The target is a Type II secretion system protein from Enterobacteriaceae.

Target sequence: MVTGMALAMVLFTSLTVHAALNQQDQLSALETAVKIYDAMLGSGAAADARWETPKQLKDISDPVIPGNKLHVLEYTVMDPANGAYQRIHVLVNVDGGVAGAEIIYAGR

Starting nanobody, numbered sequentially along the chain: QVQLQESGGGLVQPGGSLRLSCAASGFTISKYFMYWVRQAPEKGLEWVSTIVPGSDITYYKDSVKGRFTVSRDNAKNTLYLQMNSLKPEDAAQYYCAKSKNYSGDPAYNQGKFAYRGQGTQVTVSS

Every structure and outcome here comes from computational prediction, with nothing measured in a lab.

## Step 1: Y59V

The starting nanobody is the first incumbent. Its Tyr59, in CDR2, lies against the target's helical residues Gln23, Gln26, Leu27 and Leu30. Changing it to valine is predicted to weaken binding severely, so the tyrosine stays. The variant cannot be placed reliably on the target, probably because a short, branched side chain covers much less of the helix than the ring does.

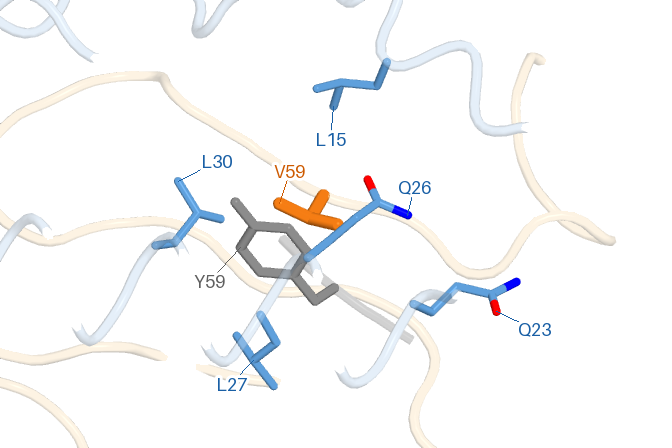
Y59V near target Gln23, Gln26, Leu27 and Leu30, with the old side chain in gray, the new one in orange and target residues in blue. Dashes in these pictures mark polar contacts in a single prediction; only those that persist from model to model count as bonds in the text.

## Step 2: F33R

Arginine replaces Phe33 of CDR1, which rests on target Leu27, Glu31 and Val34. This variant is expected to be a far weaker binder and is dropped. No dependable arrangement of the complex emerges. Arginine could in principle pair with Glu31, but the leucine and valine beside it likely need a nonpolar partner.

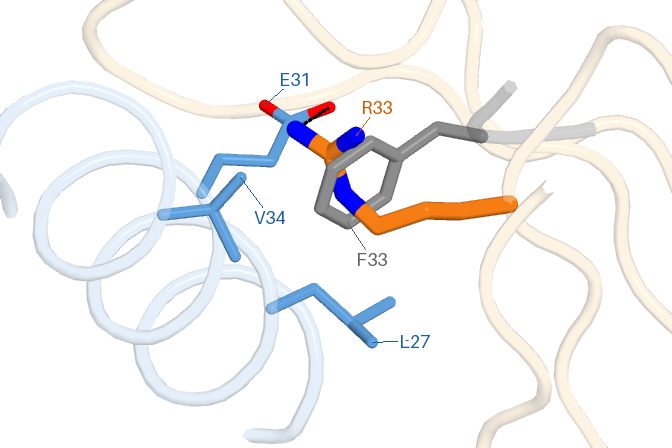
F33R alongside target Leu27, Glu31 and Val34.

## Step 3: K31Y

Lys31, also in CDR1, forms a salt bridge with target Asp48. Tyrosine in its place is predicted to be very harmful, and the incumbent stands. The binding geometry becomes too uncertain to read contacts from, but a neutral ring cannot make a salt bridge, so the missing charge is the natural suspect.

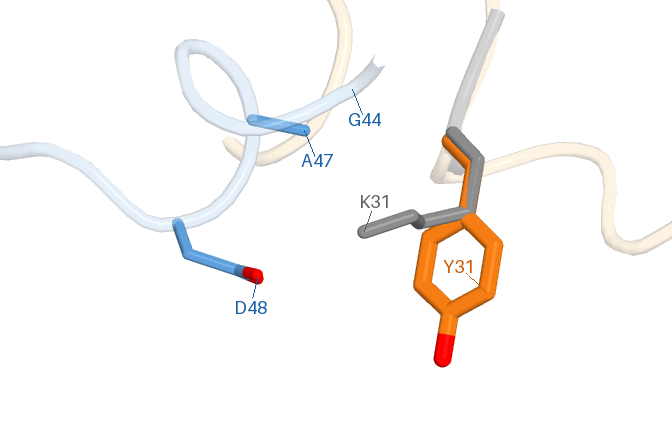
K31Y, with the variant laid onto the earlier design's pose, near target Gly44, Ala47 and Asp48.

## Step 4: Y35V

This change puts valine in place of the binder's Tyr35, a CDR1 residue that hydrogen-bonds to target Glu31. It is predicted to diminish binding sharply and is not kept. The modelled complex is again unreliable. Valine gives up both the hydroxyl and the bulk of the ring, and either loss could be responsible.

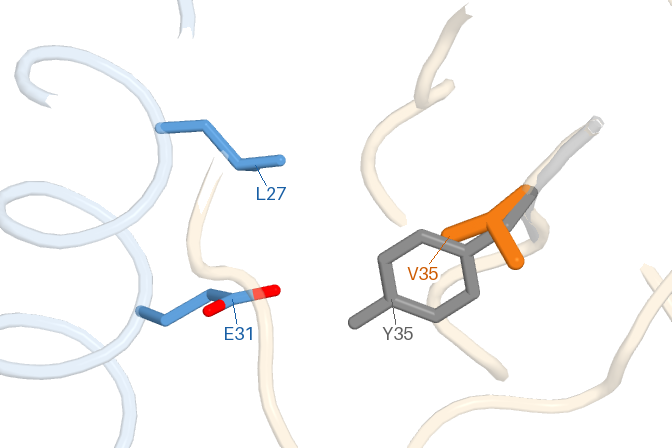
Y35V, superimposed on the earlier design's pose, with target Leu27 and Glu31.

## Step 5: S103M

In CDR3, Ser103 touches target Val34 and Lys35. With methionine there, the nanobody is expected to be a weaker binder, so serine remains. The longer side chain meets target Lys35, Asp38 and Ala39 while leaving Val34. That puts a greasy group among charged residues, which may be why the extra reach does not pay.

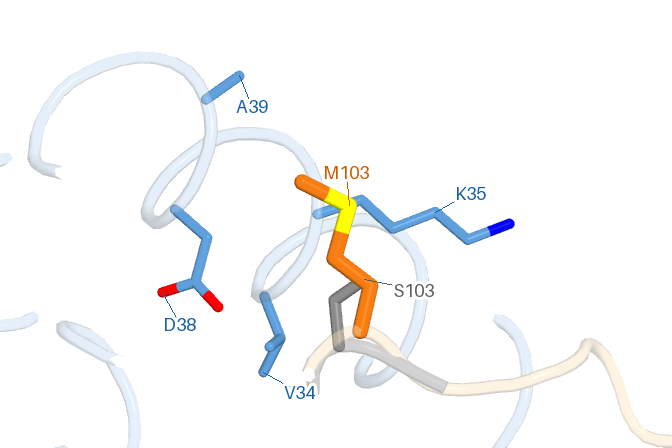
S103M among target Val34, Lys35, Asp38 and Ala39.

## Step 6: S103L and P106A

Two CDR3 residues change together. Ser103, next to target Val34 and Lys35, becomes leucine, and Pro106, which has no consistent contact with the target, becomes alanine. The pair is predicted to be harmful, and neither is carried forward.

Leu103 touches only Lys35, and Ala106 finds no lasting partner. A hydrophobic residue may again be a poor match at 103, though an effect of the alanine on loop shape cannot be separated out.

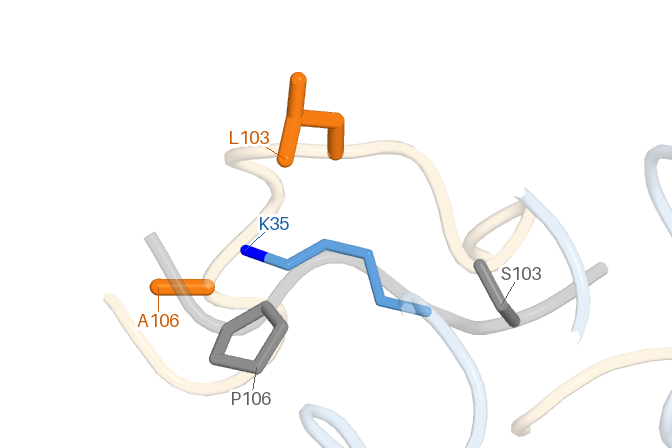
The S103L and P106A variant near target Lys35, with the old binder laid onto the new pose.

## Step 7: K31F

Phenylalanine now takes the place of the binder's Lys31, the salt-bridge partner of target Asp48. Binding is predicted to weaken drastically, and lysine is retained. As with tyrosine, the nanobody has no trustworthy placement. Aromatic rings fare badly here with or without a hydroxyl, which points toward a need for the positive charge, although their shape could also be a problem.

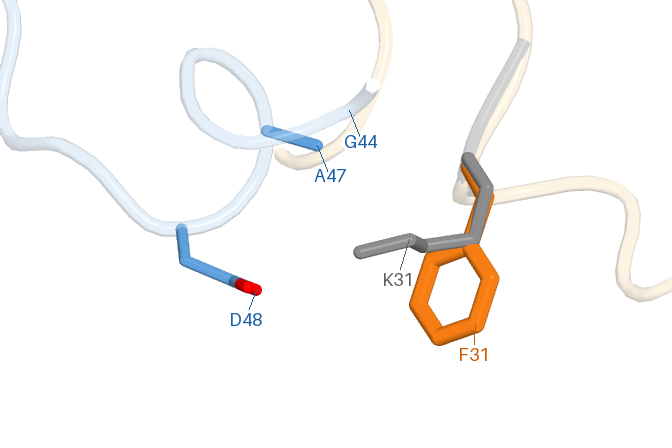
K31F, overlaid on the earlier design's pose, beside target Gly44, Ala47 and Asp48.

## Step 8: F33Y

This change adds just a hydroxyl to the binder's Phe33, the ring that sits on target Leu27, Glu31 and Val34. The result is expected to be a much weaker binder and is set aside. Its position on the target is too doubtful to interpret. Together with the arginine result, this suggests a snug site with little tolerance for a longer side chain with a polar tip.

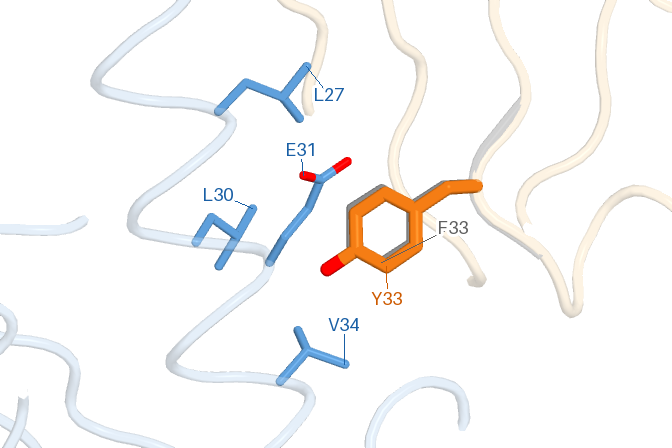
F33Y, placed on the earlier design's pose, with target Leu27, Leu30, Glu31 and Val34.

## Step 9: S30R

Ser30 in CDR1 only grazes target Ala47. Changing it to arginine is predicted to boost binding, and this variant becomes the incumbent.

Arg30 hydrogen-bonds to the backbone of Ala47 and forms a salt bridge with target Asp48. Its length and charge likely let it engage groups that serine cannot reach. Elsewhere, the binder's Tyr59 loses touch with target Gln23, apparently an affordable cost.

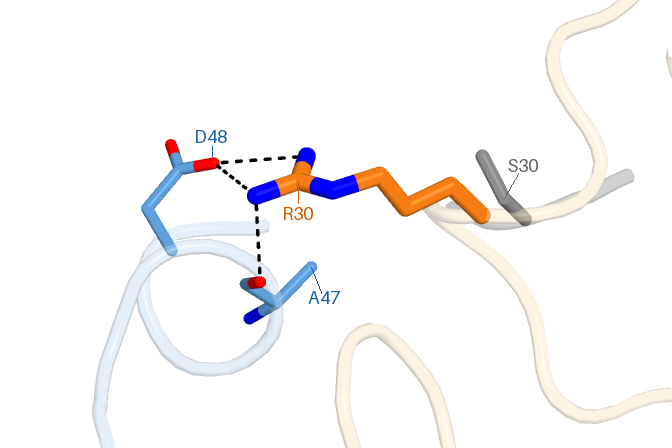
S30R next to target Ala47 and Asp48.

## Step 10: S103D and N109K

In the new incumbent's CDR3, Ser103 contacts target Lys35, and Asn109 brushes target Gln24. They become aspartate and lysine, respectively. Together the changes are predicted to be helpful, so both join Arg30 in the incumbent.

Asp103 sits against target Val34 and Lys35, while Lys109 hydrogen-bonds to target Ser28. An acid beside Lys35 is plausibly favorable, as is the new hydrogen bond, but this step cannot divide the credit between them.

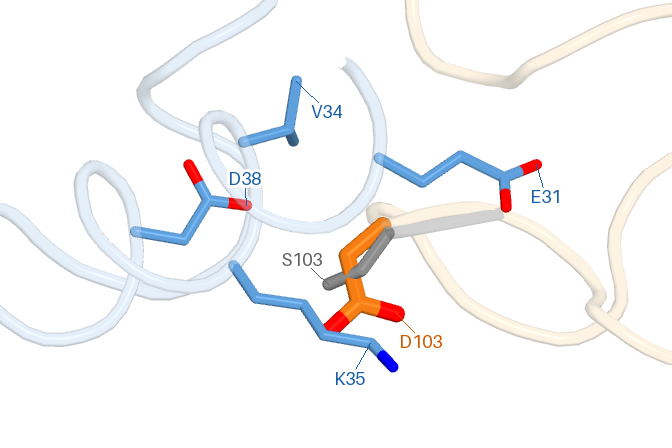
S103D with target Glu31, Val34, Lys35 and Asp38.

## Step 11: G54F

Gly54 of CDR2 makes only glancing contact with target Ala47 and Ala49. Installing phenylalanine is predicted to diminish binding, and glycine stays.

The new ring reaches target Leu30, Val34, Ala46, Ala47 and Trp51, which looks attractive in isolation. However, the binder's Phe33 and Ile57 both lose contact with Leu30. The ring seems to displace packing that is already in place, and the loop may also prefer a backbone shape that comes easily to glycine.

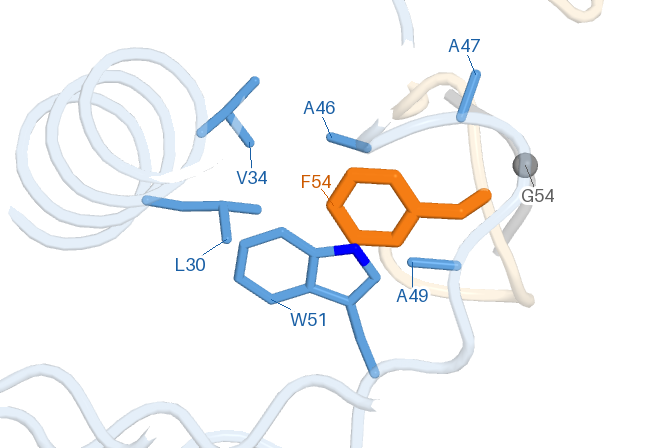
G54F amid target Leu30, Val34, Ala46, Ala47, Ala49 and Trp51.

## Step 12: D103K

Lysine reverses the charge of the binder's Asp103, which lies against target Val34 and Lys35. The reversal is predicted to be very harmful, leaving the incumbent as it is. Lys103 still touches Lys35 but no longer meets Val34. Repulsion between the neighboring lysines is a likely reason, and the target's nearby Glu31 and Asp38 do not appear to compensate.

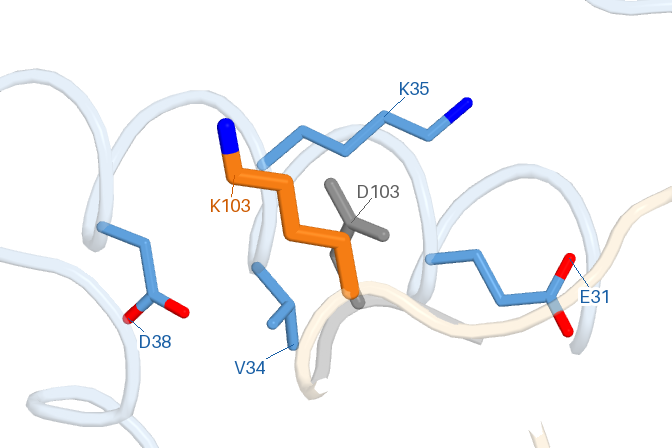
D103K in the neighborhood of target Glu31, Val34, Lys35 and Asp38.

## Step 13: F33Y on the current incumbent

Tyrosine is tried at binder position 33 again, now with Arg30, Asp103 and Lys109 present. In this background, Phe33 contacts target Leu27, Leu30, Glu31 and Val34. The change is predicted to weaken binding greatly and is discarded.

This time the contacts can be read. Tyr33 keeps Leu27 and Glu31 but loses Leu30 and Val34. The binder also loses hydrogen bonds from Tyr35 to target Glu31 and from Tyr108 to the backbone of target Gln24, and its Trp47 comes off target Leu27. Binder Tyr59 regains target Gln23, but Asp103 ends up near the like charge of target Asp38. Making room for the hydroxyl apparently disturbs much of the interface.

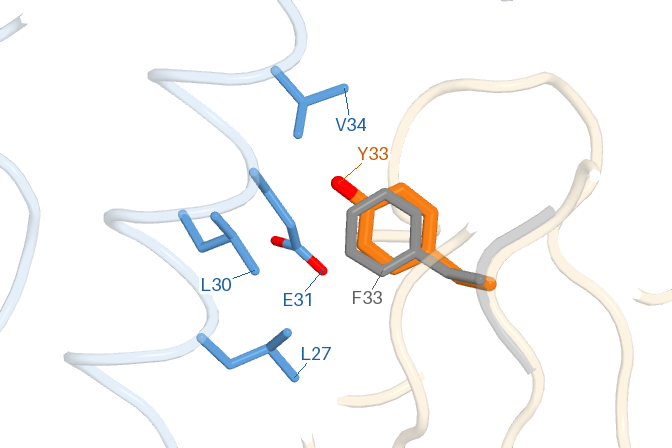
F33Y facing target Leu27, Leu30, Glu31 and Val34.

## Step 14: D103Y

The binder's Asp103, in contact with target Val34 and Lys35, is changed to tyrosine. A weaker binder is expected, so aspartate is kept.

Tyr103 touches the same residues, and binder Tyr108 even gains contact with target Gln24, so packing alone does not explain the result. Charge offers a consistent reading: beside Lys35, the acid is preferred, neutral tyrosine does worse, and positive lysine does far worse.

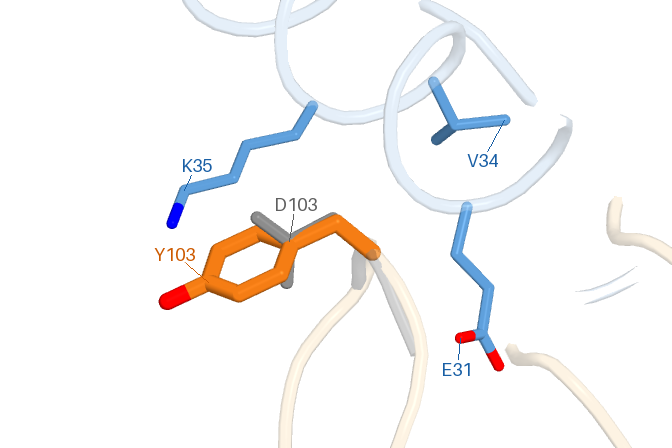
D103Y beside target Glu31, Val34 and Lys35.

## Step 15: Y59I

Isoleucine replaces the binder's Tyr59, which at this point covers target Gln26, Leu27 and Leu30. This is predicted to diminish binding steeply, and the incumbent holds.

Ile59 reaches the same target residues, and binder Ile57 picks up target Trp51. The losses are elsewhere: binder Tyr60 gives up its backbone hydrogen bond to target Gln23, binder Lys65 leaves that glutamine, and binder Tyr108 no longer bonds to the backbone of target Gln24. Since valine also fares badly, the broad tyrosine ring may be what seats this end of the helix against the nanobody.

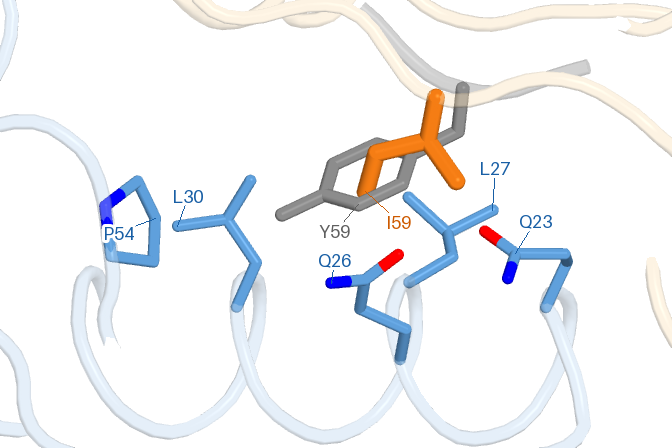
Y59I with target Gln23, Gln26, Leu27, Leu30 and Pro54.

## Step 16: P106G

Pro106 in CDR3, which has no stable contact with the target, becomes glycine. The change is predicted to strengthen binding and is adopted.

Gly106 itself only skims target Glu31. Around it, the binder gains a backbone hydrogen bond between Asp103 and target Lys35, along with contacts from Ile57 to target Trp51 and from Tyr59 to target Gln23. It loses the hydrogen bonds from Tyr35 to target Glu31 and from Tyr108 to the backbone of target Gln24. This mixed exchange does not clearly explain the gain, though removing proline's rigid ring may let CDR3 settle more comfortably.

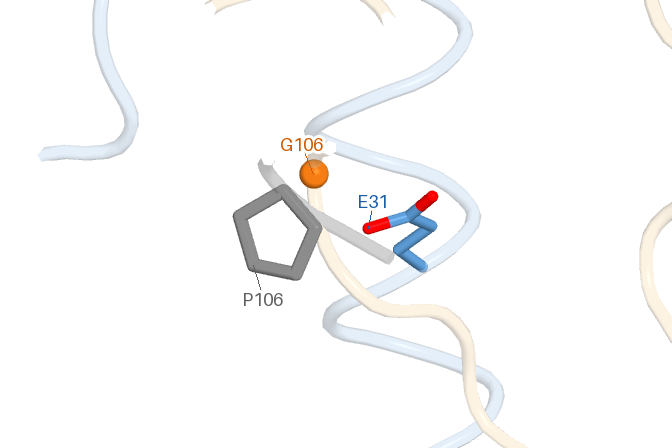
P106G near target Glu31.

## The best design and what the target favors

The top-ranked variant carries S30R, S103D, P106G and N109K. It is expected to be a far stronger binder than the starting nanobody, and its interface is modelled with confidence.

Final sequence: QVQLQESGGGLVQPGGSLRLSCAASGFTIRKYFMYWVRQAPEKGLEWVSTIVPGSDITYYKDSVKGRFTVSRDNAKNTLYLQMNSLKPEDAAQYYCAKSKNYDGDGAYKQGKFAYRGQGTQVTVSS

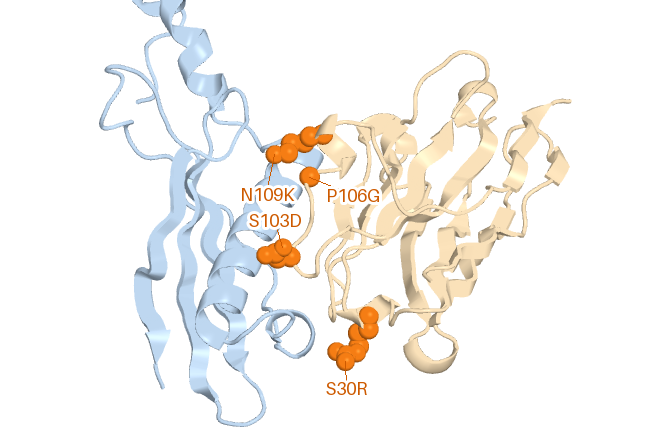
The whole final complex, with the target in pale blue, the binder in pale orange and the side chains that differ from the start as orange spheres.

The predictions favor an aromatic and nonpolar core over the target helix bearing Leu27, Leu30 and Val34. The binder's Phe33 and Tyr59 are central to it, with Trp47, Thr50, Val52 and Ile57 alongside. Position 33 favors a plain phenyl ring over tyrosine or arginine, and position 59 favors tyrosine over smaller branched residues. Binder Tyr35 is also strongly preferred to valine, even though the best design does without its hydrogen bond, so the ring itself may be what matters.

Around that core, the predictions favor matched charges. Long, positive side chains at binder positions 30 and 31 pair with target Asp48, and aspartate at 103 forms a salt bridge with target Lys35 in the final model. In CDR3, Tyr108 lies along the helix and hydrogen-bonds to target Glu31 and the backbone of Ser28. Lys109 also bonds to Ser28, though its effect is never isolated, and glycine is preferred to proline at 106.

On the same predictions, the things to avoid in the binder are aromatics at 31, a positive or bulky hydrophobic residue at 103, and a large ring at 54 that gains its contacts at the expense of the existing core.